Biochemist: This site poses an awkward chemical problem. The target, an HTH OST-type domain-containing protein from Parashewanella spongiae, offers a helical surface where greasy and aromatic side chains sit among arginines and lysines. A binder has to bury the first kind and satisfy the second. Ours is a 74-residue helical minibinder, changed step by step, with each candidate compared to the running best.

Target sequence: MLLSIRLPTVYRNIAKSVRKLWFLRSSKIIHLLCDISEQSIENNGWVLLSTAGNIIKKQLPDELEHMKERYGHSSLKSLILASELFDVGEEKTPKGGKRVLFRLSDLGSTPDYS
Starting binder: MDPFEEFLRFLGMTEEEFMRLIEAYLNGDFTEFYRLLNEAKERFKRRNPKGGSKSEYYYKLANHLLFELLKKNQ

Computed backbone of the complex, before any changes:
């Protein structure tokens, strides 16, 4: 396939993907979730969603209150999944309930250019 | 603001430069590819000489997303 045909298609695909992901990934909520996961060294980055929810409620109550209006998501789980930045897992409690966990995905190394 | 325009602003590129960046990548012209990226990096540094942690975060985020999407569209 000629570059003159492929280039506009790749450009359009990248621009579309940026429009899908950039607004959400640049949000204060996602930034805070990344920080929380990065600080969870002892648990290999894994954090209970409930723990993160309590932190967000304390630090970013306005963002949490308007999450559906601004980002189109009514739950943290759906927001996290939409960002495509996190692994999401579940574990069973001793009482048979379920806990949702998340961690920052290994998306590959930070680009290193100097 | 259009999220794509904001992304380009933090990346330090115009739309025209971004098109040339993609073209260099698809051609395997990594000399030109990294020349364009380095110019964008220097432009970011000039706009943010004191290096605010917020601006640096968004610049880093934009670069991560760029490489993710280039790899996906290889």
């Amino acid at each position: 396939m000629l570059l003159s045909i492929r280039l506009p298609t790749v450009y359009r695909n990248i621009a579309k993907s940026v429009r899908k992901l950039w607004f959400l990934r640049s949000s204060k909520i996602i930034h805070l979730l990344c920080d929380i996961s990065e600080q969870s060294i002892e648990n290999n980055g894994w954090v209970l969603l409930s723990t993160a929810g309590n932190i967000i409620k304390k630090q970013l109550p306005d963002e949490l209150e308007h999450m559906k209006e601004r980002y189109g998501h009514s739950s943290l789980k759906s927001l996290i999944l939409a960002s495509e930045l996190f692994d999401v897992g579940e574990e069973k409690t001793p009482k048979g309930g379920k806990r949702v966990l998340f961690r920052l995905s290994d998306l590959g190394s930070t680009p290193d250019y100097s | 603001m259009d999220p794509f325009e904001e992304f380009l602003r933090f990346l330090g590129m115009t739309e025209e430069e971004f098109m040339r960046l993609i073209e260099a990548y698809l051609n395997g012209d990594f000399t030109e590819f990294y020349r364009l990226l380095n110019e964008a990096k220097e432009r970011f540094k000039r706009r943010n000489p004191k290096g605010g942690s917020k601006s640096e975060y968004y610049y880093k985020l934009a670069n991560h997303l760029l490489f993710e999407l280039l790899k996906k569209n290889q």

Structural biologist: One caution applies throughout: every structure and every binding outcome we discuss is computed, and nothing here has been measured at the bench.

Biochemist: Start with Y59L/A62K, both on the binder's helix 4. Y59 has no steady target contact, while A62 packs on the target's W22. Weaker or stronger: the binder with this pair?

Structural biologist: Weaker, by prediction, so the start remains the running best. L59 still touches nothing steadily and K62 still lies on W22, but the binder's P3, E6 and Y58 lose their contacts with that tryptophan. Perhaps a charged lysine suits this greasy spot poorly, though the pair can't be split.

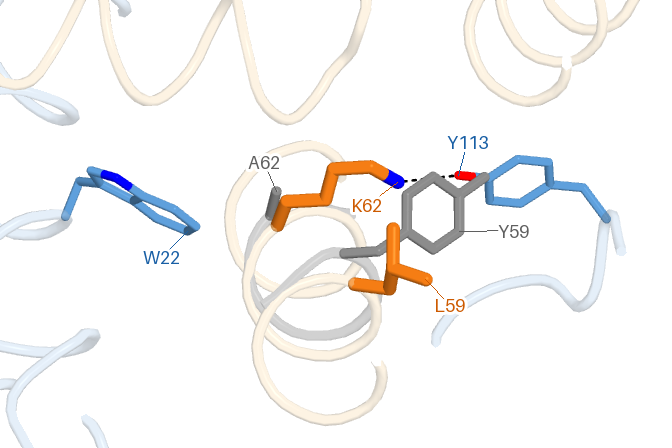
Close-up of Y59L/A62K, with the old side chains in gray, the new ones in orange and the target's W22 and Y113 in blue. These views use one predicted model apiece and draw its polar contacts as dashes; only those that persist from model to model count as bonds in the text.

Biochemist: Next, K72A/Q74W, at the end of helix 4 and in the tail after it. K72 only grazes the target's E84, and Q74 hydrogen-bonds to R6 through its backbone. Were the binder to carry both swaps, how would it fare against the target relative to the running best?

Structural biologist: Likely worse, in the predictions; neither swap is kept. A72 loses the touch with E84, and W74 keeps only the backbone bond that Q74 already made. Losing a positive charge near E84 may cost something, but the contacts don't settle which swap matters.

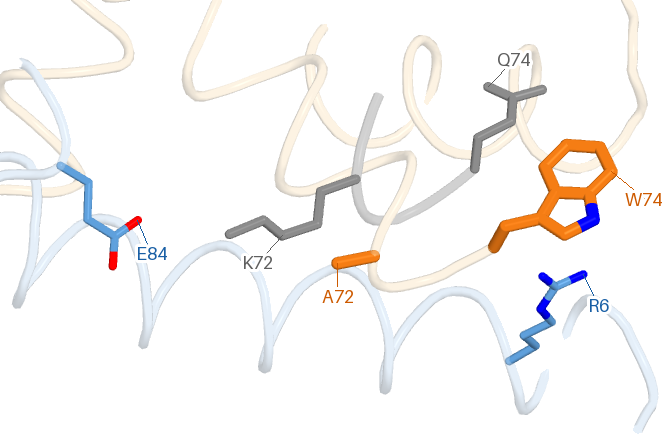
Close-up of K72A/Q74W, with the target's R6 and E84 drawn.

Biochemist: Then E6F on helix 1. E6 both hydrogen-bonds to and packs on the target's W22. Does the E6F variant hold on to the target more tightly?

Structural biologist: Seemingly not; its predicted grip stays similar, and E6 stays. F6 packs on W22 and F23 instead. The likely reading is a trade, with aromatic packing replacing a hydrogen bond at about equal value.

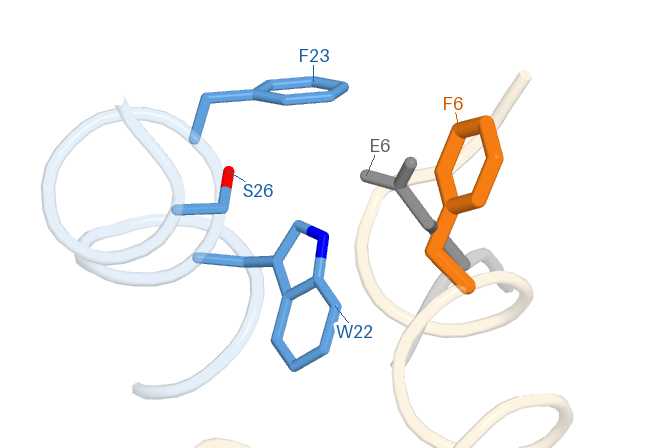
Close-up of E6F, with the target's W22, F23 and S26 drawn.

Biochemist: Now E68D/K72L, again on helix 4. E68 forms a salt bridge with the target's R25 and sits near E84, a like charge; K72 grazes E84. Weaker or stronger: the binder with this pair?

Structural biologist: Weaker, as predicted, and the running best doesn't change. D68 just brushes R25, and L72 has no steady contact. Aspartate carries the same charge on a shorter side chain, so it may reach R25 less well, but L72 could share the blame.

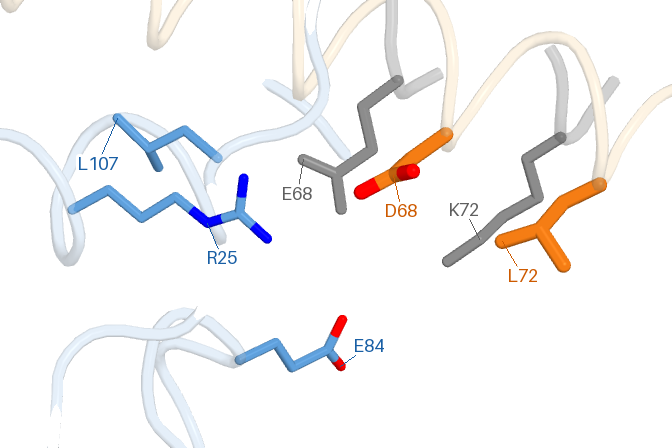
Close-up of E68D/K72L, with the target's R25, E84 and L107 drawn.

Biochemist: K60M is a single swap on helix 4. K60 packs on the target's T110. Were the binder to carry K60M, how would it fare relative to the running best?

Structural biologist: Likely on par, by prediction, so K60 remains. M60 makes no steady contact at all. Presumably the lysine's touch on T110 was worth little.

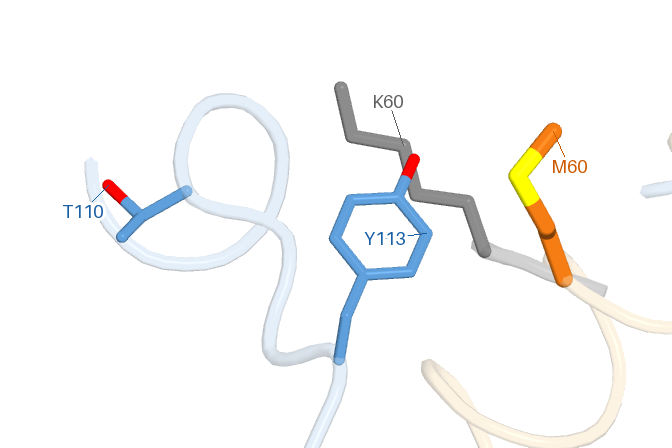
Close-up of K60M, with the target's T110 and Y113 drawn.

Biochemist: A40G/K54A pairs a helix 3 position with one on helix 4, and neither original residue has a steady target contact. Does this variant hold on to the target more tightly?

Structural biologist: Seemingly not; the predicted grip stays similar, and neither swap is adopted. G40 and A54 also touch nothing, which fits a flat result, though K60 drops its contact with T110.

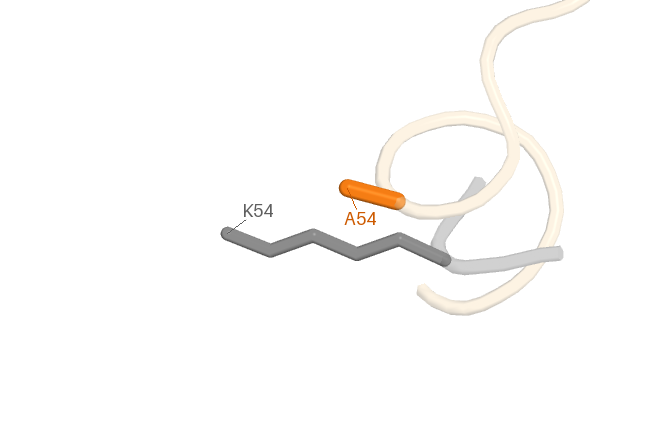
Close-up of K54A, where no target residue is close enough to be drawn.

Biochemist: Y57W is on helix 4, where Y57 packs on the target's H31. Weaker or stronger: the binder with Y57W?

Structural biologist: Stronger, in the predictions, and W57 is carried forward into a new running best. The tryptophan packs on both S26 and H31, and the binder's L65 picks up L21, while F67 lets go of Y113. The larger aromatic surface probably helps.

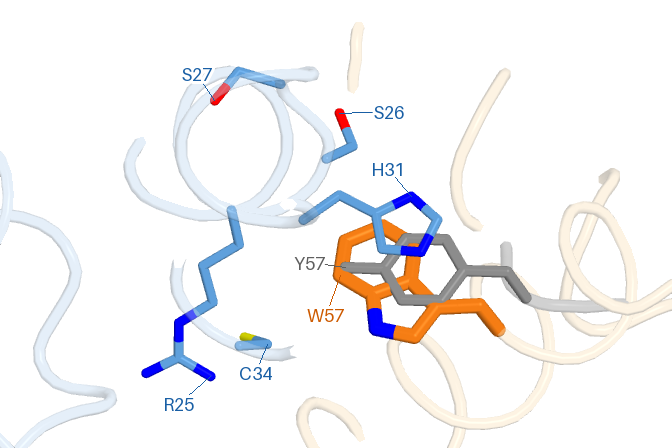
Close-up of Y57W, with the target's R25, S26, S27, H31 and C34 drawn.

Biochemist: With W57 in place, take F7A on helix 1. F7 packs on the target's V18 and W22. Were the binder to carry F7A, how would it fare relative to the running best?

Structural biologist: Likely far worse, by prediction; F7 stays. A7 keeps W22 but loses V18, and the whole binder shifts in its predicted pose. Alanine is much smaller than phenylalanine, so it likely leaves greasy surface uncovered.

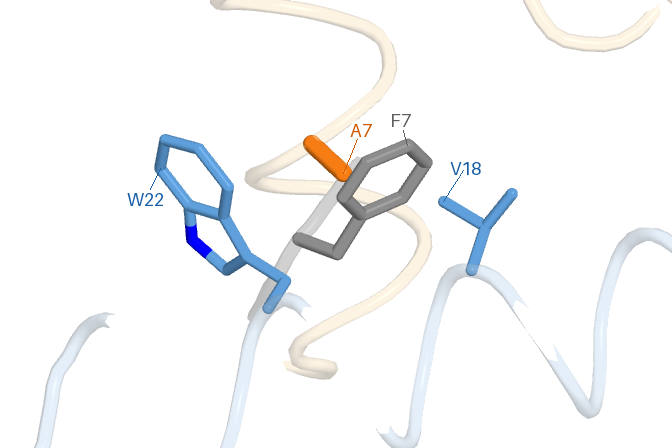
Close-up of F7A, with the target's V18 and W22 drawn.

Biochemist: I22K/E23K changes two neighbors on helix 2. I22 packs on the target's L7, V10, Y11 and I14, and E23 packs on L7. Does this variant hold on to the target more tightly?

Structural biologist: Seemingly not; its grip is predicted to loosen greatly, and both swaps are dropped. The prediction gives no trustworthy placement for this binder, so there are no new contacts to read. A lysine charge facing that greasy patch is a likely culprit, but the two swaps came together.

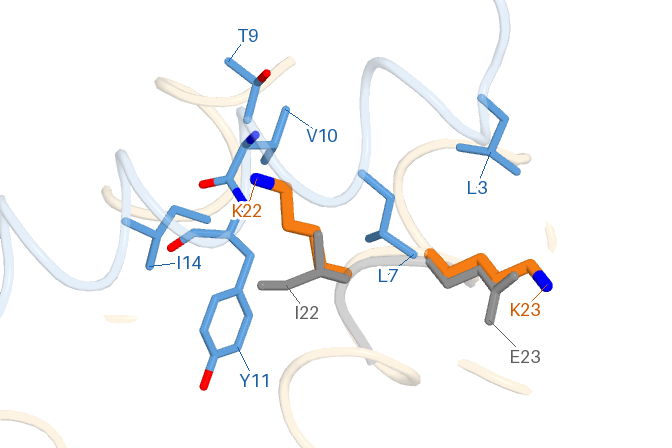
Close-up of I22K/E23K, laid onto the earlier design's pose, with the target's L3, L7, T9, V10, Y11 and I14 drawn.

Biochemist: Y58K/H64R puts two basic residues on helix 4. Y58 packs on the target's W22 and S26 and hydrogen-bonds to the backbone of S26; H64 now packs on L107. Weaker or stronger: the binder with this pair?

Structural biologist: Stronger, by prediction, so K58 and R64 join W57 in the running best. K58 merely skims W22 and S26. R64 packs on L85 and G108 and hydrogen-bonds to the backbone of S105, despite lying near the like-charged R25. Those new contacts may outweigh what Y58 gave up, but nothing isolates either swap.

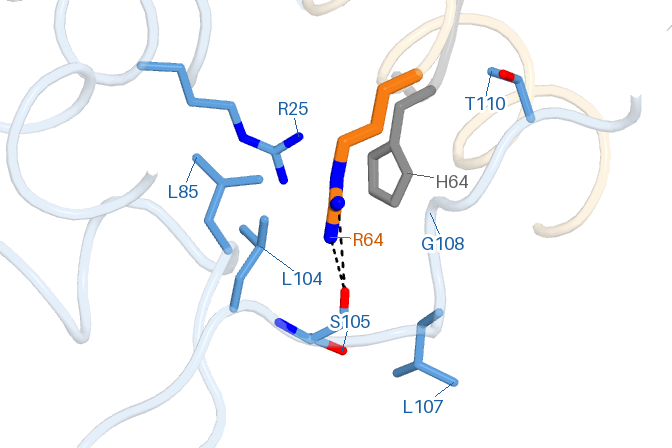
Close-up of H64R, with the target's R25, L85, L104, S105, L107, G108 and T110 drawn.

Biochemist: From that design, L26A/W57M. L26, on helix 2, packs on the target's L3, L7 and V10; W57 packs on S26 and H31. Were the binder to carry both, how would it fare relative to the running best?

Structural biologist: Likely worse, in the predictions; L26 and W57 stay. A26 has no steady contact, while M57 packs on H31 and C34. The small alanine probably gives up greasy contact, though M57's share is unknown.

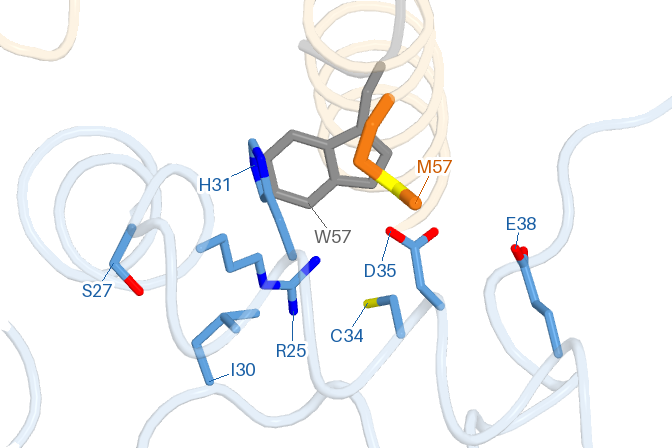
Close-up of W57M, with the target's R25, S27, I30, H31, C34, D35 and E38 drawn.

Biochemist: E68L/N73V replaces two polar residues on helix 4. E68 has its salt bridge with the target's R25; N73 packs on V10 and hydrogen-bonds to N13. Does this variant hold on to the target more tightly?

Structural biologist: Seemingly not; its predicted grip loosens by a wide margin, and the running best stands. L68 packs on E84, and V73 keeps V10 but not the bond to N13. Both swaps remove a polar partnership, a plausible joint cause.

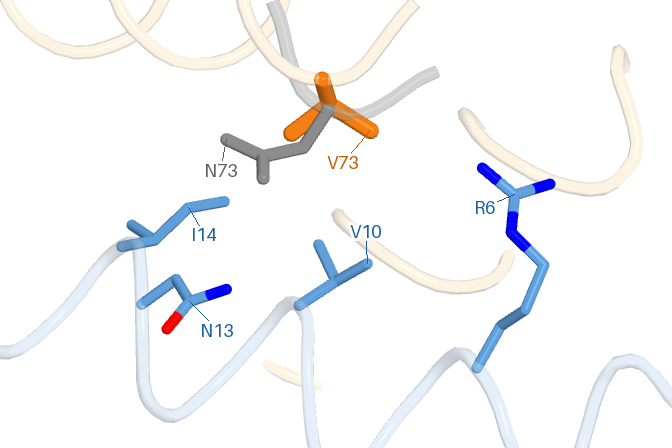
Close-up of N73V, with the target's R6, V10, N13 and I14 drawn.

Biochemist: W57Y restores the original tyrosine, now alongside K58 and R64. W57 packs on the target's S26 and H31. Weaker or stronger: the binder with W57Y?

Structural biologist: Neither, by prediction, and W57 is retained. Y57 packs on H31 and C34 and hydrogen-bonds to the backbone of R25. That bond may make up for the smaller ring here.

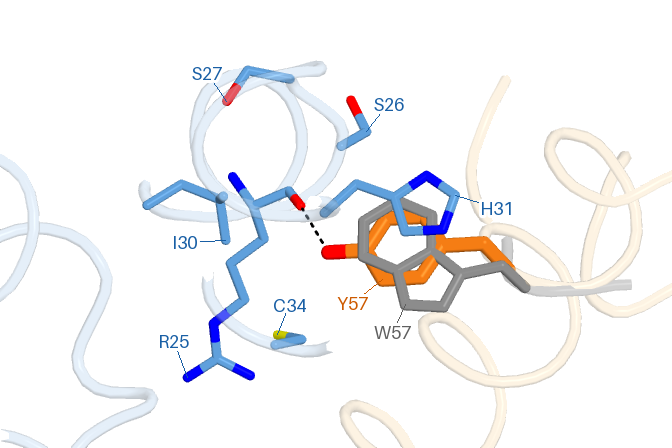
Close-up of W57Y, with the target's R25, S26, S27, I30, H31 and C34 drawn.

Biochemist: N63W/E68N is another helix 4 pair. N63 hydrogen-bonds to the target's Y113, and E68 bridges to R25. Were the binder to carry both, how would it fare relative to the running best?

Structural biologist: Likely far worse, as predicted; neither is kept. W63 finds no steady contact, and N68 packs on L107. An uncharged asparagine can't form the salt bridge with R25, a likely part of the loss, but the bulky W63 arrives with it.

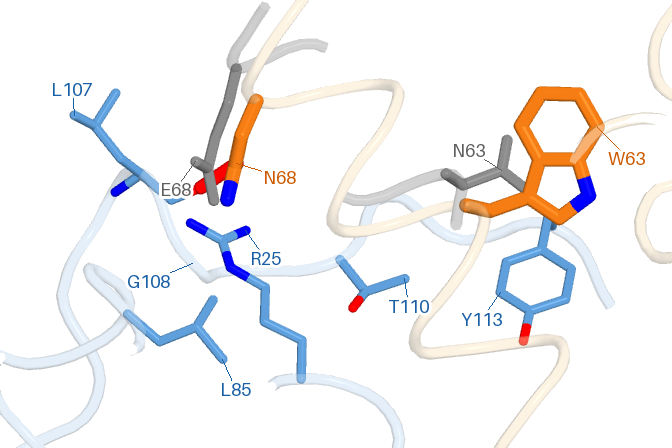
Close-up of N63W/E68N, with the target's R25, L85, L107, G108, T110 and Y113 drawn.

Biochemist: L61M, on helix 4: L61 packs on the target's W22, R25 and S26. Does the L61M variant hold on to the target more tightly?

Structural biologist: Seemingly not; its predicted grip stays similar, and L61 remains. M61 packs on W22, R25 and L85. Both side chains are greasy and similar in size, which probably explains the tie.

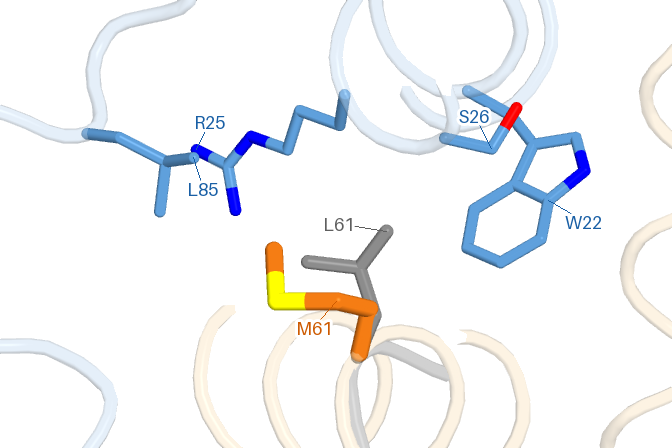
Close-up of L61M, with the target's W22, R25, S26 and L85 drawn.

Biochemist: K54E reverses a charge near the start of helix 4. K54 sits close to the target's K28, a like charge. Weaker or stronger: the binder with K54E?

Structural biologist: Neither, in the predictions, so K54 stays. E54 removes the like-charge pairing and hydrogen-bonds to H31, yet no gain appears. The contacts alone don't say why.

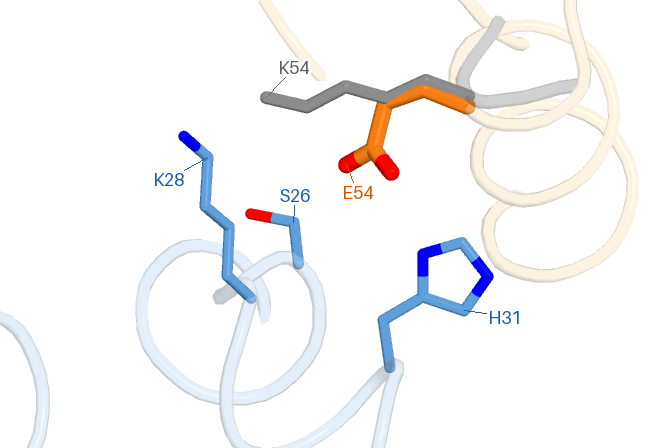
Close-up of K54E, with the target's S26, K28 and H31 drawn.

Biochemist: N63T/R64Y, on helix 4. N63 hydrogen-bonds to the target's Y113; R64 packs on L85 and G108, hydrogen-bonds to the backbone of S105 and lies near R25. Were the binder to carry both, how would it fare relative to the running best?

Structural biologist: Likely worse, by prediction, and both originals stay. T63 makes only slight contact with T110 and Y113, while Y64 packs on L85 and L107. The lost hydrogen bonds probably outweigh relief from the like charge at R25.

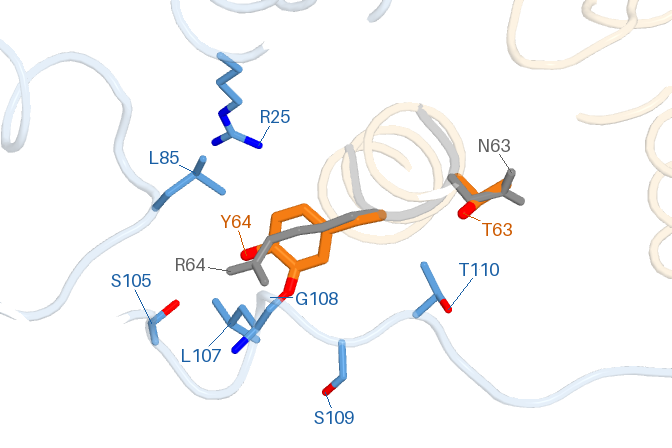
Close-up of N63T/R64Y, with the target's R25, L85, S105, L107, G108, S109 and T110 drawn.

Biochemist: F7H returns to helix 1, where F7 packs on the target's V18 and W22. Does the F7H variant hold on to the target more tightly?

Structural biologist: Seemingly not; its predicted grip loosens greatly, and F7 stays. H7 keeps V18 but loses W22, and W57 leaves S26 and H31. Histidine is more polar than phenylalanine, a likely poor match for this greasy contact.

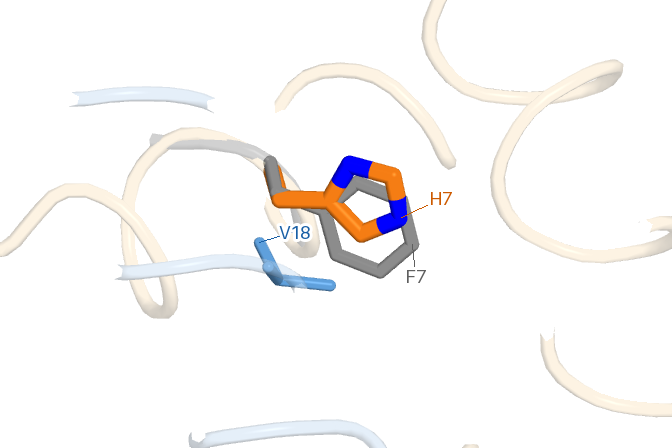
Close-up of F7H, with the old binder laid onto the new pose and the target's V18 drawn.

Biochemist: That was the last candidate. Where does the design end up?

Structural biologist: The overall best is the start plus Y57W/Y58K/H64R, predicted to bind far better than the starting design.

Final binder: MDPFEEFLRFLGMTEEEFMRLIEAYLNGDFTEFYRLLNEAKERFKRRNPKGGSKSEWKYKLANRLLFELLKKNQ

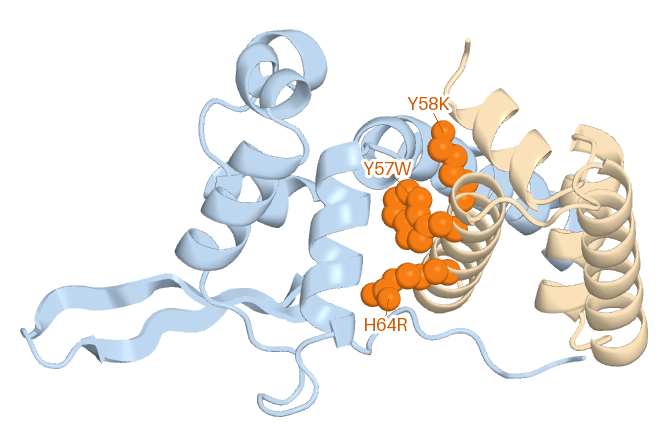
The whole final complex, with the target in pale blue, the binder in pale orange and the side chains that differ from the start as orange spheres.

Biochemist: So what does this target want from a binder?

Structural biologist: The predictions favor a greasy core first. Position 7 wants a phenylalanine against V18 and W22; alanine and histidine each fail badly there. Around L7, V10, Y11 and I14, I22 and L26 look like the right kind of side chain, and lysines at 22 and 23 are best avoided, though those positions were tested only in pairs. Position 61 takes leucine or methionine equally.

Biochemist: And the polar rim?

Structural biologist: Keep E68 opposite R25. Aspartate, leucine and asparagine there all came with losses, though always beside a second swap. N63 and N73, which bond to Y113 and N13, merit the same care and carry the same doubt. At 64, arginine is favored for reaching the S105 backbone, but it arrived with Y58K. At 57, an aromatic near H31 seems sound: tryptophan beat tyrosine in the starting context, then merely tied with it after K58 and R64 were in place. Positions 54 and 60 appear tolerant, so effort is better spent elsewhere.